# Nanobody variants against a Burkholderiales acyl-CoA thioesterase

Target, an acyl-CoA thioesterase from Burkholderiales: MISSDHPFDQAILLVPAESGTYSGHTSEHYWNAISPFGGTTVATLLQAMLQHPHRLGDPLSMTVNFAGPIRQGEFTVQATVARSGRSTQHWQMEIRQAGDEQPVVTGTAVFAVRRDTWSDTEATLPDAAPPTALARYEPPTKVPFLQMYDMRYADCDPLAGGADSTTQCWISDVPPRRLDFPSIAAYCDSFVPRLFVRKGGARPISTVTLSINFHVDSAALAQQHGRHAFGKARANAFNGGYYDQEGQLWAEDGTLLATTHQLVWFRE

Starting binder, a 116-residue nanobody (VHH): QLQLVESGGGLVQAGGSLRLSCTASGSTIWMGWFRQGPGKEREFVAVIFTLGGITYYVDSVKGRFTISRDNAKNTLYLQMNSLKSEDTAVYYCAAQAEGEIHEEYWGKGTRVTVSS

Predicted structure:
């Protein structure tokens, strides 16, 4: 049970319920324009596995499908071990709400025990001003979840419009919070939508699927003392009413935290 | 399913004003206007989100067009002022129904002609 006063910890709080499920609740602090912020949805699914008594190792990957609309209020999380080996563990997850016959969210995840092997990271932290040298971005709209993050853009205007969808941004929680697996998961959905970067303003969008590959274990995270993550994101294609976004997250010391990809429905 | 019915199109002289309406048969989470001019691709004009009444406009209409909504009537409006010949188009209403995701509905459109 999470017992922190921090709004993010309260937003992802899960209470055990019947038959190995958990009860959770949407958060007014982490609401997006028409739905919950997808980052807290993903972090809540991850939290269900992190606190599960049969957990093996640390997060390696997860994929989340936003199959139906999530209504404000309570929801049920089911996280089930599909297969467990010596060093890897595969999960299936669902979110359901009362009144729906089908899940609103589905997903899969892999947890693993990392081994001591040869290691190298090719995706190095981009050269950018430190967060202390950049101003906190003030979004032009007062969407609730945006108030819960301190975002500082490096060498870009996220709403300039044009031919380049790339952004670079320092991200931290408001109020300040430690970096952990749930915060990494939420940051992976916190990037300004690529369509907004290209068109210079908001349009209807909705995430279809989001995947995360974690490049740190709990031991590596315990060595992190900074509160900011650096996010770099871009689109490869906008086509047929969908676009993708690839992203990378680094800690302040240059440690690669995660790589992520999502597919987004849009109307333009 | 959600039905959208536009009205208010017509012929107007440049510099004039026109107000479009779109009535939805049910609750929506956003409604918007799109237009298609002669020989052109359809383009976004403006959107309003039900939560908080947040609005966005394409740059070419900012300051001239105002999108608004009457929630009690499920009716979307577009007030078009200082009209230009390039505003000549078929204007379509689009919306996403409450309780749906990754889907939208379209009206049949209403024609606006701006004469010089």
């Amino acid at each position: 049970m999470i017992s922190s006063d921090h709004p993010f910890d309260q937003a992802i709080l899960l209470v055990p319920a019947e038959s190995g499920t958990y009860s959770g609740h949407t958060s007014e602090h982490y609401w997006n324009a028409i739905s919950p912020f997808g980052g807290t949805t993903v972090a809540t699914l991850l939290q269900a596995m992190l606190q599960h008594p049969h957990r093996l190792g640390d997060p390696l990957s997860m994929t989340v499908n936003f199959a139906g609309p999530i209504r404000q209020g309570e929801f049920t999380v089911q996280a089930t071990v599909a297969r467990s080996g010596r060093s890897t563990q595969h999960w299936q997850m669902e979110i359901r709400q009362a009144g729906d016959e089908q899940p609103v969210v589905t997903g899969t995840a892999v947890f693993a025990v990392r081994r001591d092997t040869w290691s190298d990271t090719e995706a190095t932290l981009p050269d950018a001003a430190p967060p202390t040298a950049l101003a906190r971005y003030e979004p032009p709209t007062k969407v609730p979840f945006l108030q819960m993050y301190d975002m500082r853009y490096a060498d870009c205007d996220p709403l300039a419009g044009g031919a380049d969808s790339t952004t670079q941004c320092w991200i931290s929680d408001v109020p300040p919070r430690r970096l952990d697996f749930p915060s990494i998961a939420a940051y992976c959905d916190s990037f300004v939508p690529r369509l907004f970067v290209r068109k210079g303003g908001a349009r209807p969008i909705s995430t279809v699927t989001l995947s995360i590959n974690f490049h740190v274990d709990s031991a590596a995270l315990a060595q992190q003392h900074g509160r900011h993550a650096f996010g770099k994101a871009r689109a490869n294609a906008f086509n047929g009413g969908y676009y993708d976004q690839e992203g990378q997250l680094w800690a302040e010391d240059g440690t690669l935290l995660a790589t992520t990809h999502q597919l987004v429905w849009f109307r333009e | 399913q959600l039905q959208l019915v536009e009205s208010g199109g017509g012929l107007v002289q440049a510099g004039g004003s026109l107000r479009l309406s779109c009535t939805a048969s049910g609750s929506t989470i956003w409604m918007g206007w799109f237009r298609q001019g002669p020989g052109k691709e359809r383009e976004f004009v403006a959107v309003i989100f039900t939560l908080g009444g947040i609005t966005y406009y394409v740059d070419s209409v900012k300051g001239r067009f105002t999108i608004s909504r009457d929630n009690a009537k499920n009716t979307l409006y577009l007030q078009m002022n200082s009209l230009k010949s390039e505003d000549t188009a078929v204007y379509y209403c689009a919306a996403q129904a409450e309780g749906e995701i990754h889907e939208e509905y379209w009206g049949k459109g209403t024609r606006v002609t701006v004469s010089s």

The site on the target combines strand residues, including Phe66, Ser206, Thr207, Val208 and Trp265, with surrounding loops. These loops offer nonpolar surfaces at Trp31, Ile34, Pro69, Pro144 and Pro204, and charges at Arg203, Arg267 and Glu268.

Every structure and binding effect described here is computed rather than measured. Numbering is sequential along each chain and follows no antibody scheme. Each candidate is made from, and compared with, the best design so far, called the parent.

## Candidate 1: p.Phe49Tyr and p.Ile54Phe

Together, p.Phe49Tyr and p.Ile54Phe are predicted to be deleterious. In the parent, binder Phe49 rests against target Ile34, and binder Ile54 against target Thr141. The candidate cannot be placed reliably, so its contacts are unknown. Both mutations add bulk, and either might crowd the target loops. The parent is kept.

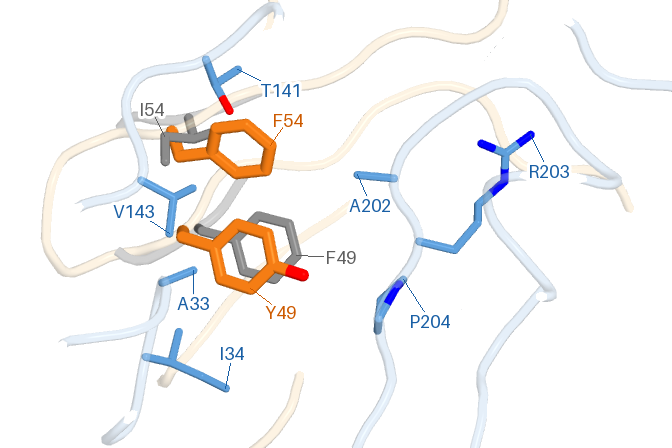
Binder p.Phe49Tyr and p.Ile54Phe, with old side chains in gray, new ones in orange, and target residues including Ile34 and Thr141 in blue. Each close-up shows one of several predicted models, with close polar atoms joined by dashes; a bond that most other predictions lack is treated as absent in the text.

## Candidate 2: p.Trp30Lys and p.Leu51Met

The candidate carrying p.Trp30Lys and p.Leu51Met underperforms in silico. Binder Trp30 lies against target Pro204 in the parent, while binder Leu51 only grazes target Trp31 and Ala33. No dependable complex emerges after mutation. Lysine would be a poor substitute for an aromatic ring against proline, although the two effects are not separated. Neither mutation is retained.

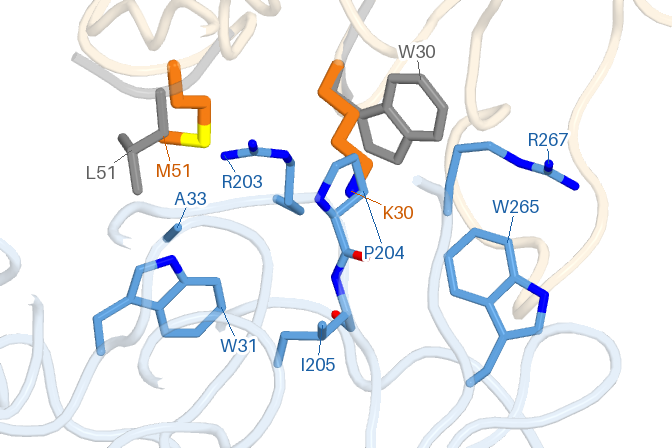
Binder p.Trp30Lys and p.Leu51Met overlaid on the parent's pose, near target Trp31, Ala33 and Pro204.

## Candidate 3: p.Glu104Asp

The mutation p.Glu104Asp is predicted to be beneficial. Like the glutamate before it, binder Asp104 contacts target Trp265 and forms a salt bridge with target Arg267, so the contacts alone do not explain the gain. Aspartate is one methylene shorter and may hold the same charge in place with less loss of flexibility. This candidate becomes the parent.

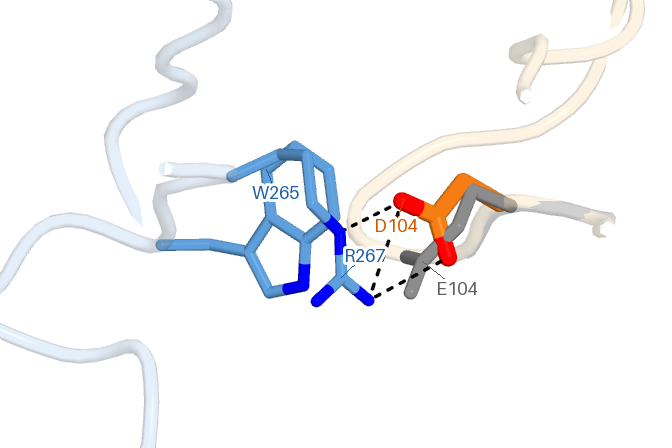
Binder p.Glu104Asp beside target Trp265 and Arg267.

## Candidate 4: p.Gly52Leu and p.Ile101Leu

With p.Gly52Leu and p.Ile101Leu, the nanobody is predicted to bind more tightly. Binder Gly52 has no consistent partner, whereas Leu52 reaches target Pro144. Binder Leu101 keeps the isoleucine's contacts with target Gly68 and Pro69 and adds Phe66.

Elsewhere, binder Trp30 gains contact with target Trp265, and binder His102 trades a hydrogen bond to the backbone of target Thr207 for one to that of Phe66. Broader nonpolar contact plausibly helps, but neither leucine can be credited alone. Both are carried forward.

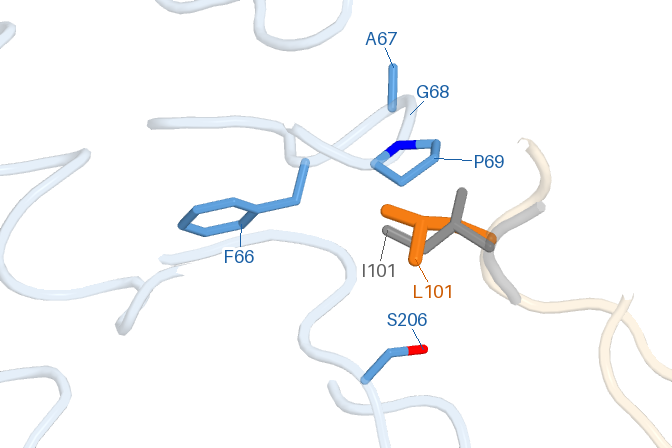
Binder p.Ile101Leu with target Phe66, Gly68 and Pro69.

## Candidate 5: p.Leu101Arg

The predicted effect of p.Leu101Arg is roughly neutral. Binder Arg101 still touches target Phe66 and Gly68, exchanges Pro69 for Ser206, and hydrogen-bonds to the backbones of target Phe66 and Thr207. The new bonds may only repay the cost of taking a flexible, charged side chain out of water. The parent keeps Leu101.

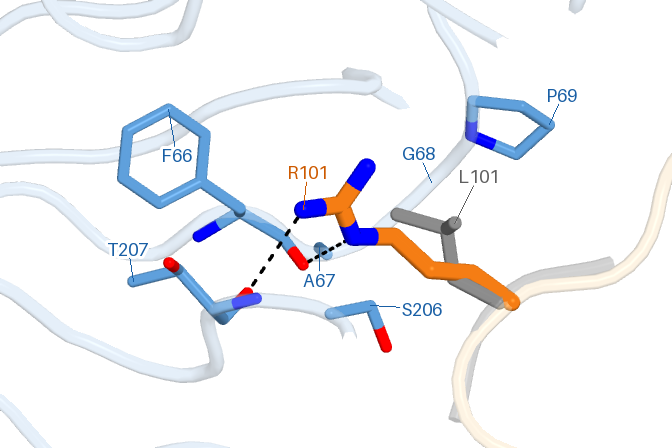
Binder p.Leu101Arg among target Phe66, Gly68, Pro69, Ser206 and Thr207.

## Candidate 6: p.His102Phe and p.Asp104Arg

Combining p.His102Phe with p.Asp104Arg is predicted to be strongly deleterious. In the parent, binder His102 sits against target Ser206, Val208 and Trp265. Its side chain hydrogen-bonds to Ser206 and the Phe66 backbone, and its own backbone bonds to Trp265.

The candidate has no trustworthy placement. Phenylalanine cannot make the side-chain hydrogen bonds, and binder Arg104 would put a positive charge beside target Arg267, so either mutation could be costly. Both are dropped.

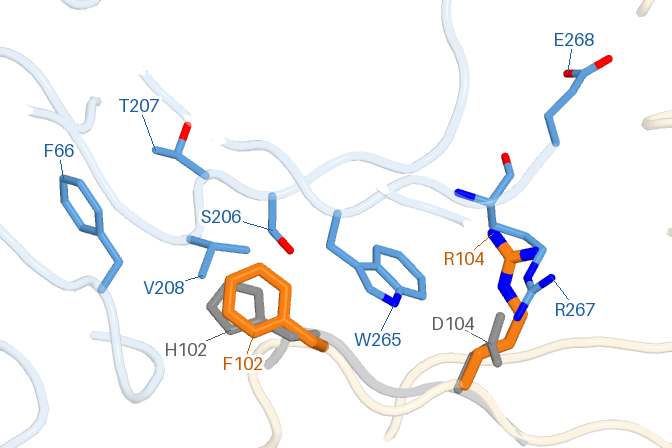
Binder p.His102Phe and p.Asp104Arg overlaid on the parent's pose, with target Phe66, Ser206, Val208, Trp265 and Arg267.

## Candidate 7: p.Asp104Phe

On its own, p.Asp104Phe is predicted to make binding much weaker. The bound arrangement becomes uncertain. A phenyl ring could in principle lie against target Trp265, but it cannot replace the aspartate's salt bridge to target Arg267, and it may be too large for the space. Asp104 stays.

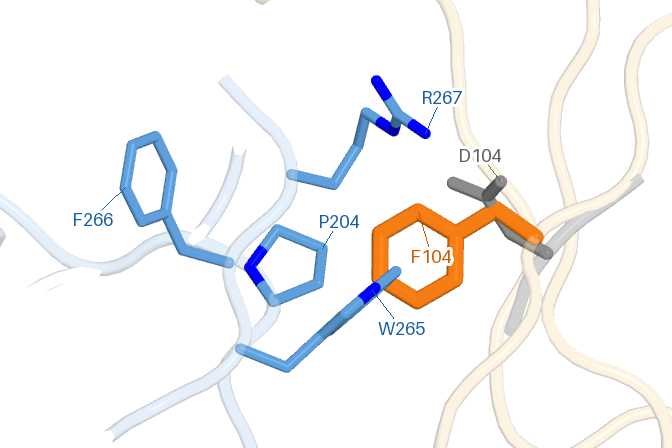
Binder p.Asp104Phe superimposed on the parent's pose, next to target Trp265 and Arg267.

## Candidate 8: p.His102Tyr

In silico, p.His102Tyr underperforms the parent. Binder Tyr102 remains against target Ser206, Val208 and Trp265, keeps the hydrogen bond to the Phe66 backbone and adds one to that of Thr207. However, the hydrogen bonds to Ser206 and Trp265 disappear, as does binder Trp30's contact with Trp265. The larger ring seems to disturb a network that histidine fits, and His102 is retained.

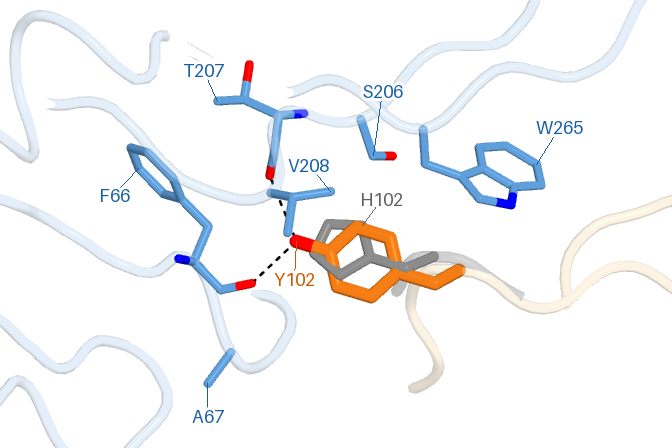
Binder p.His102Tyr with target Phe66, Ser206, Thr207, Val208 and Trp265.

## Candidate 9: p.Gln96Lys

The p.Gln96Lys candidate is predicted to bind far more weakly. Binder Gln96 only brushes target Ile34, and the lysine variant yields no reliable complex, so the contacts do not account for so large an effect. An added charge might disturb the binder loop that carries residues 101 to 104. The parent is unchanged.

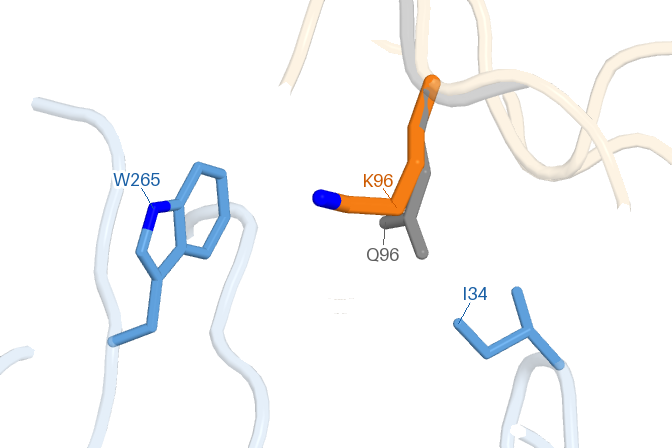
Binder p.Gln96Lys with target Ile34 and Trp265.

## Candidate 10: p.Gly99Ile and p.Asp104Leu

The pair p.Gly99Ile and p.Asp104Leu underperforms by a wide margin in silico. Binder Gly99 makes only glancing contact with target Pro69 in the parent, and the candidate's contacts cannot be assigned. Leu104 lacks the charge that pairs with target Arg267, as Phe104 does, though replacing a flexible glycine could also strain the loop. Neither mutation is kept.

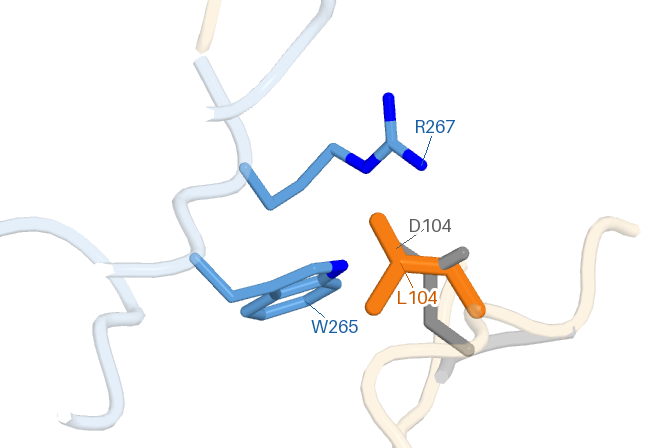
Binder p.Asp104Leu laid over the parent's pose, beside target Trp265 and Arg267.

## Candidate 11: p.Phe49Tyr and p.Glu100Asp

Weaker binding is predicted for p.Phe49Tyr with p.Glu100Asp. Binder residue 49 meets target Ala33 and Ile34 with either ring, and binder residue 100 skims target Pro69 with either acid. The visible loss lies elsewhere, between binder Trp30 and target Trp265. Tyr49 also appears in candidate 1, which casts suspicion on its hydroxyl, but neither candidate isolates it. The parent stands.

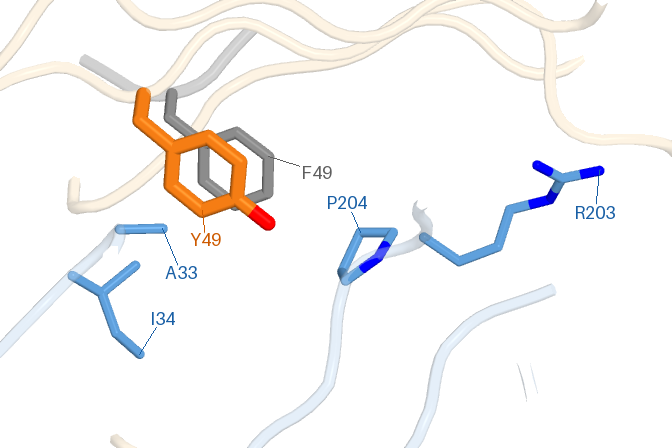
Binder p.Phe49Tyr near target Ala33, Ile34, Arg203 and Pro204.

## Candidate 12: p.Ile29Asn and p.Leu51Met

Together, p.Ile29Asn and p.Leu51Met are predicted to be strongly beneficial. Before and after mutation, binder residue 29 lies against target Ile34 and binder residue 51 against target Trp31, leaving the gain unexplained by contacts. Flexible methionine may fit the indole ring more closely, and asparagine may suit the binder's loop better, but their shares are unknown.

Met51 also occurs in candidate 2, which hints that Lys30 is the liability there, although the parents differ. Asn29 and Met51 both enter the parent.

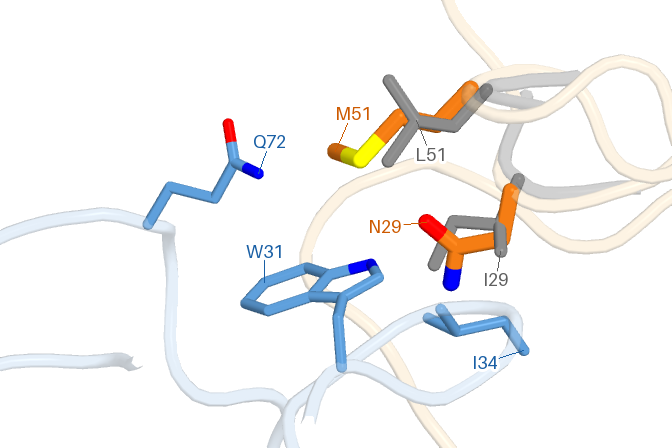
Binder p.Ile29Asn and p.Leu51Met with target Trp31, Ile34 and Gln72.

## Candidate 13: p.Asp104Gln

A deleterious effect is predicted for p.Asp104Gln. Binder Gln104 touches target Trp265 and Arg267 but forms no salt bridge. Binder His102 loses its hydrogen bonds to target Ser206 and the Phe66 backbone while gaining one to the Thr207 backbone. Binder Leu101 regains a contact with target Phe66 that the current parent lacks. Polarity without charge appears insufficient at position 104, and aspartate is kept.

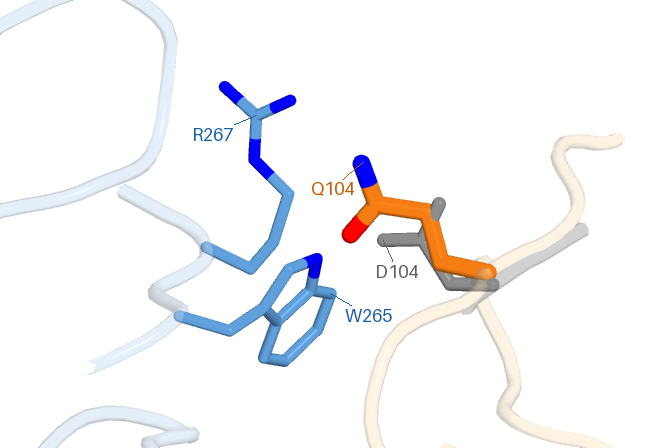
Binder p.Asp104Gln beside target Trp265 and Arg267.

## Candidate 14: p.Thr55Glu and p.Glu103Arg

The combination of p.Thr55Glu and p.Glu103Arg is predicted to be about neutral. Binder residue 55 has no persistent target contact in either form, and binder residue 103 stays at the fringe of target Trp265. These charge changes are probably tolerated because neither side chain is closely engaged. The parent is retained.

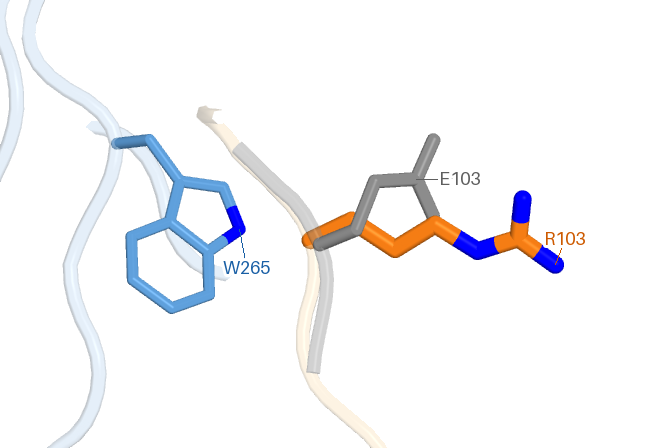
Binder p.Glu103Arg near target Trp265.

## The resulting design

Candidate 12 is the best design overall and far outperforms the starting nanobody in silico, with a confidently predicted interface. It carries p.Ile29Asn, p.Leu51Met, p.Gly52Leu, p.Ile101Leu and p.Glu104Asp.

Final sequence: QLQLVESGGGLVQAGGSLRLSCTASGSTNWMGWFRQGPGKEREFVAVIFTMLGITYYVDSVKGRFTISRDNAKNTLYLQMNSLKSEDTAVYYCAAQAEGELHEDYWGKGTRVTVSS

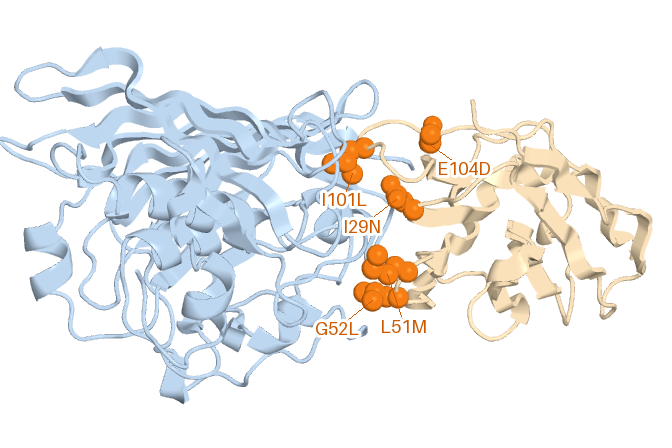
The whole final complex, with the target in pale blue, the binder in pale orange, and side chains that differ from the start as orange spheres.

## What this target wants from a binder

The predictions favor a short acid at binder position 104, paired with target Arg267 and resting against Trp265. Aspartate outperforms glutamate, glutamine and especially phenylalanine. At binder position 102 they favor histidine, whose compact polar ring hydrogen-bonds to target Ser206 and the Phe66 backbone.

Around this polar center, the favored design makes mostly nonpolar contacts. Binder Trp30 meets target Pro204 and Trp265, binder Phe49 meets target Ala33 and Ile34, and binder Leu101 meets target Gly68 and Pro69. Binder Met51 and Leu52 lie against target Trp31, with Leu52 also reaching Pro144, and binder Asn29 sits at target Ile34. Leu52 with Leu101, and Asn29 with Met51, are supported only as pairs. Binder Phe34, Phe44, Tyr56 and Trp106 add aromatic contacts but are not varied.

The predictions disfavor removing the acid at binder position 104, enlarging the ring at 102 and placing lysine at 96. Paired mutations also argue, less firmly, against binder Lys30 and Tyr49. Extra hydrogen bonds from Arg101 bring no predicted gain, and neither do the combined charge changes at positions 55 and 103.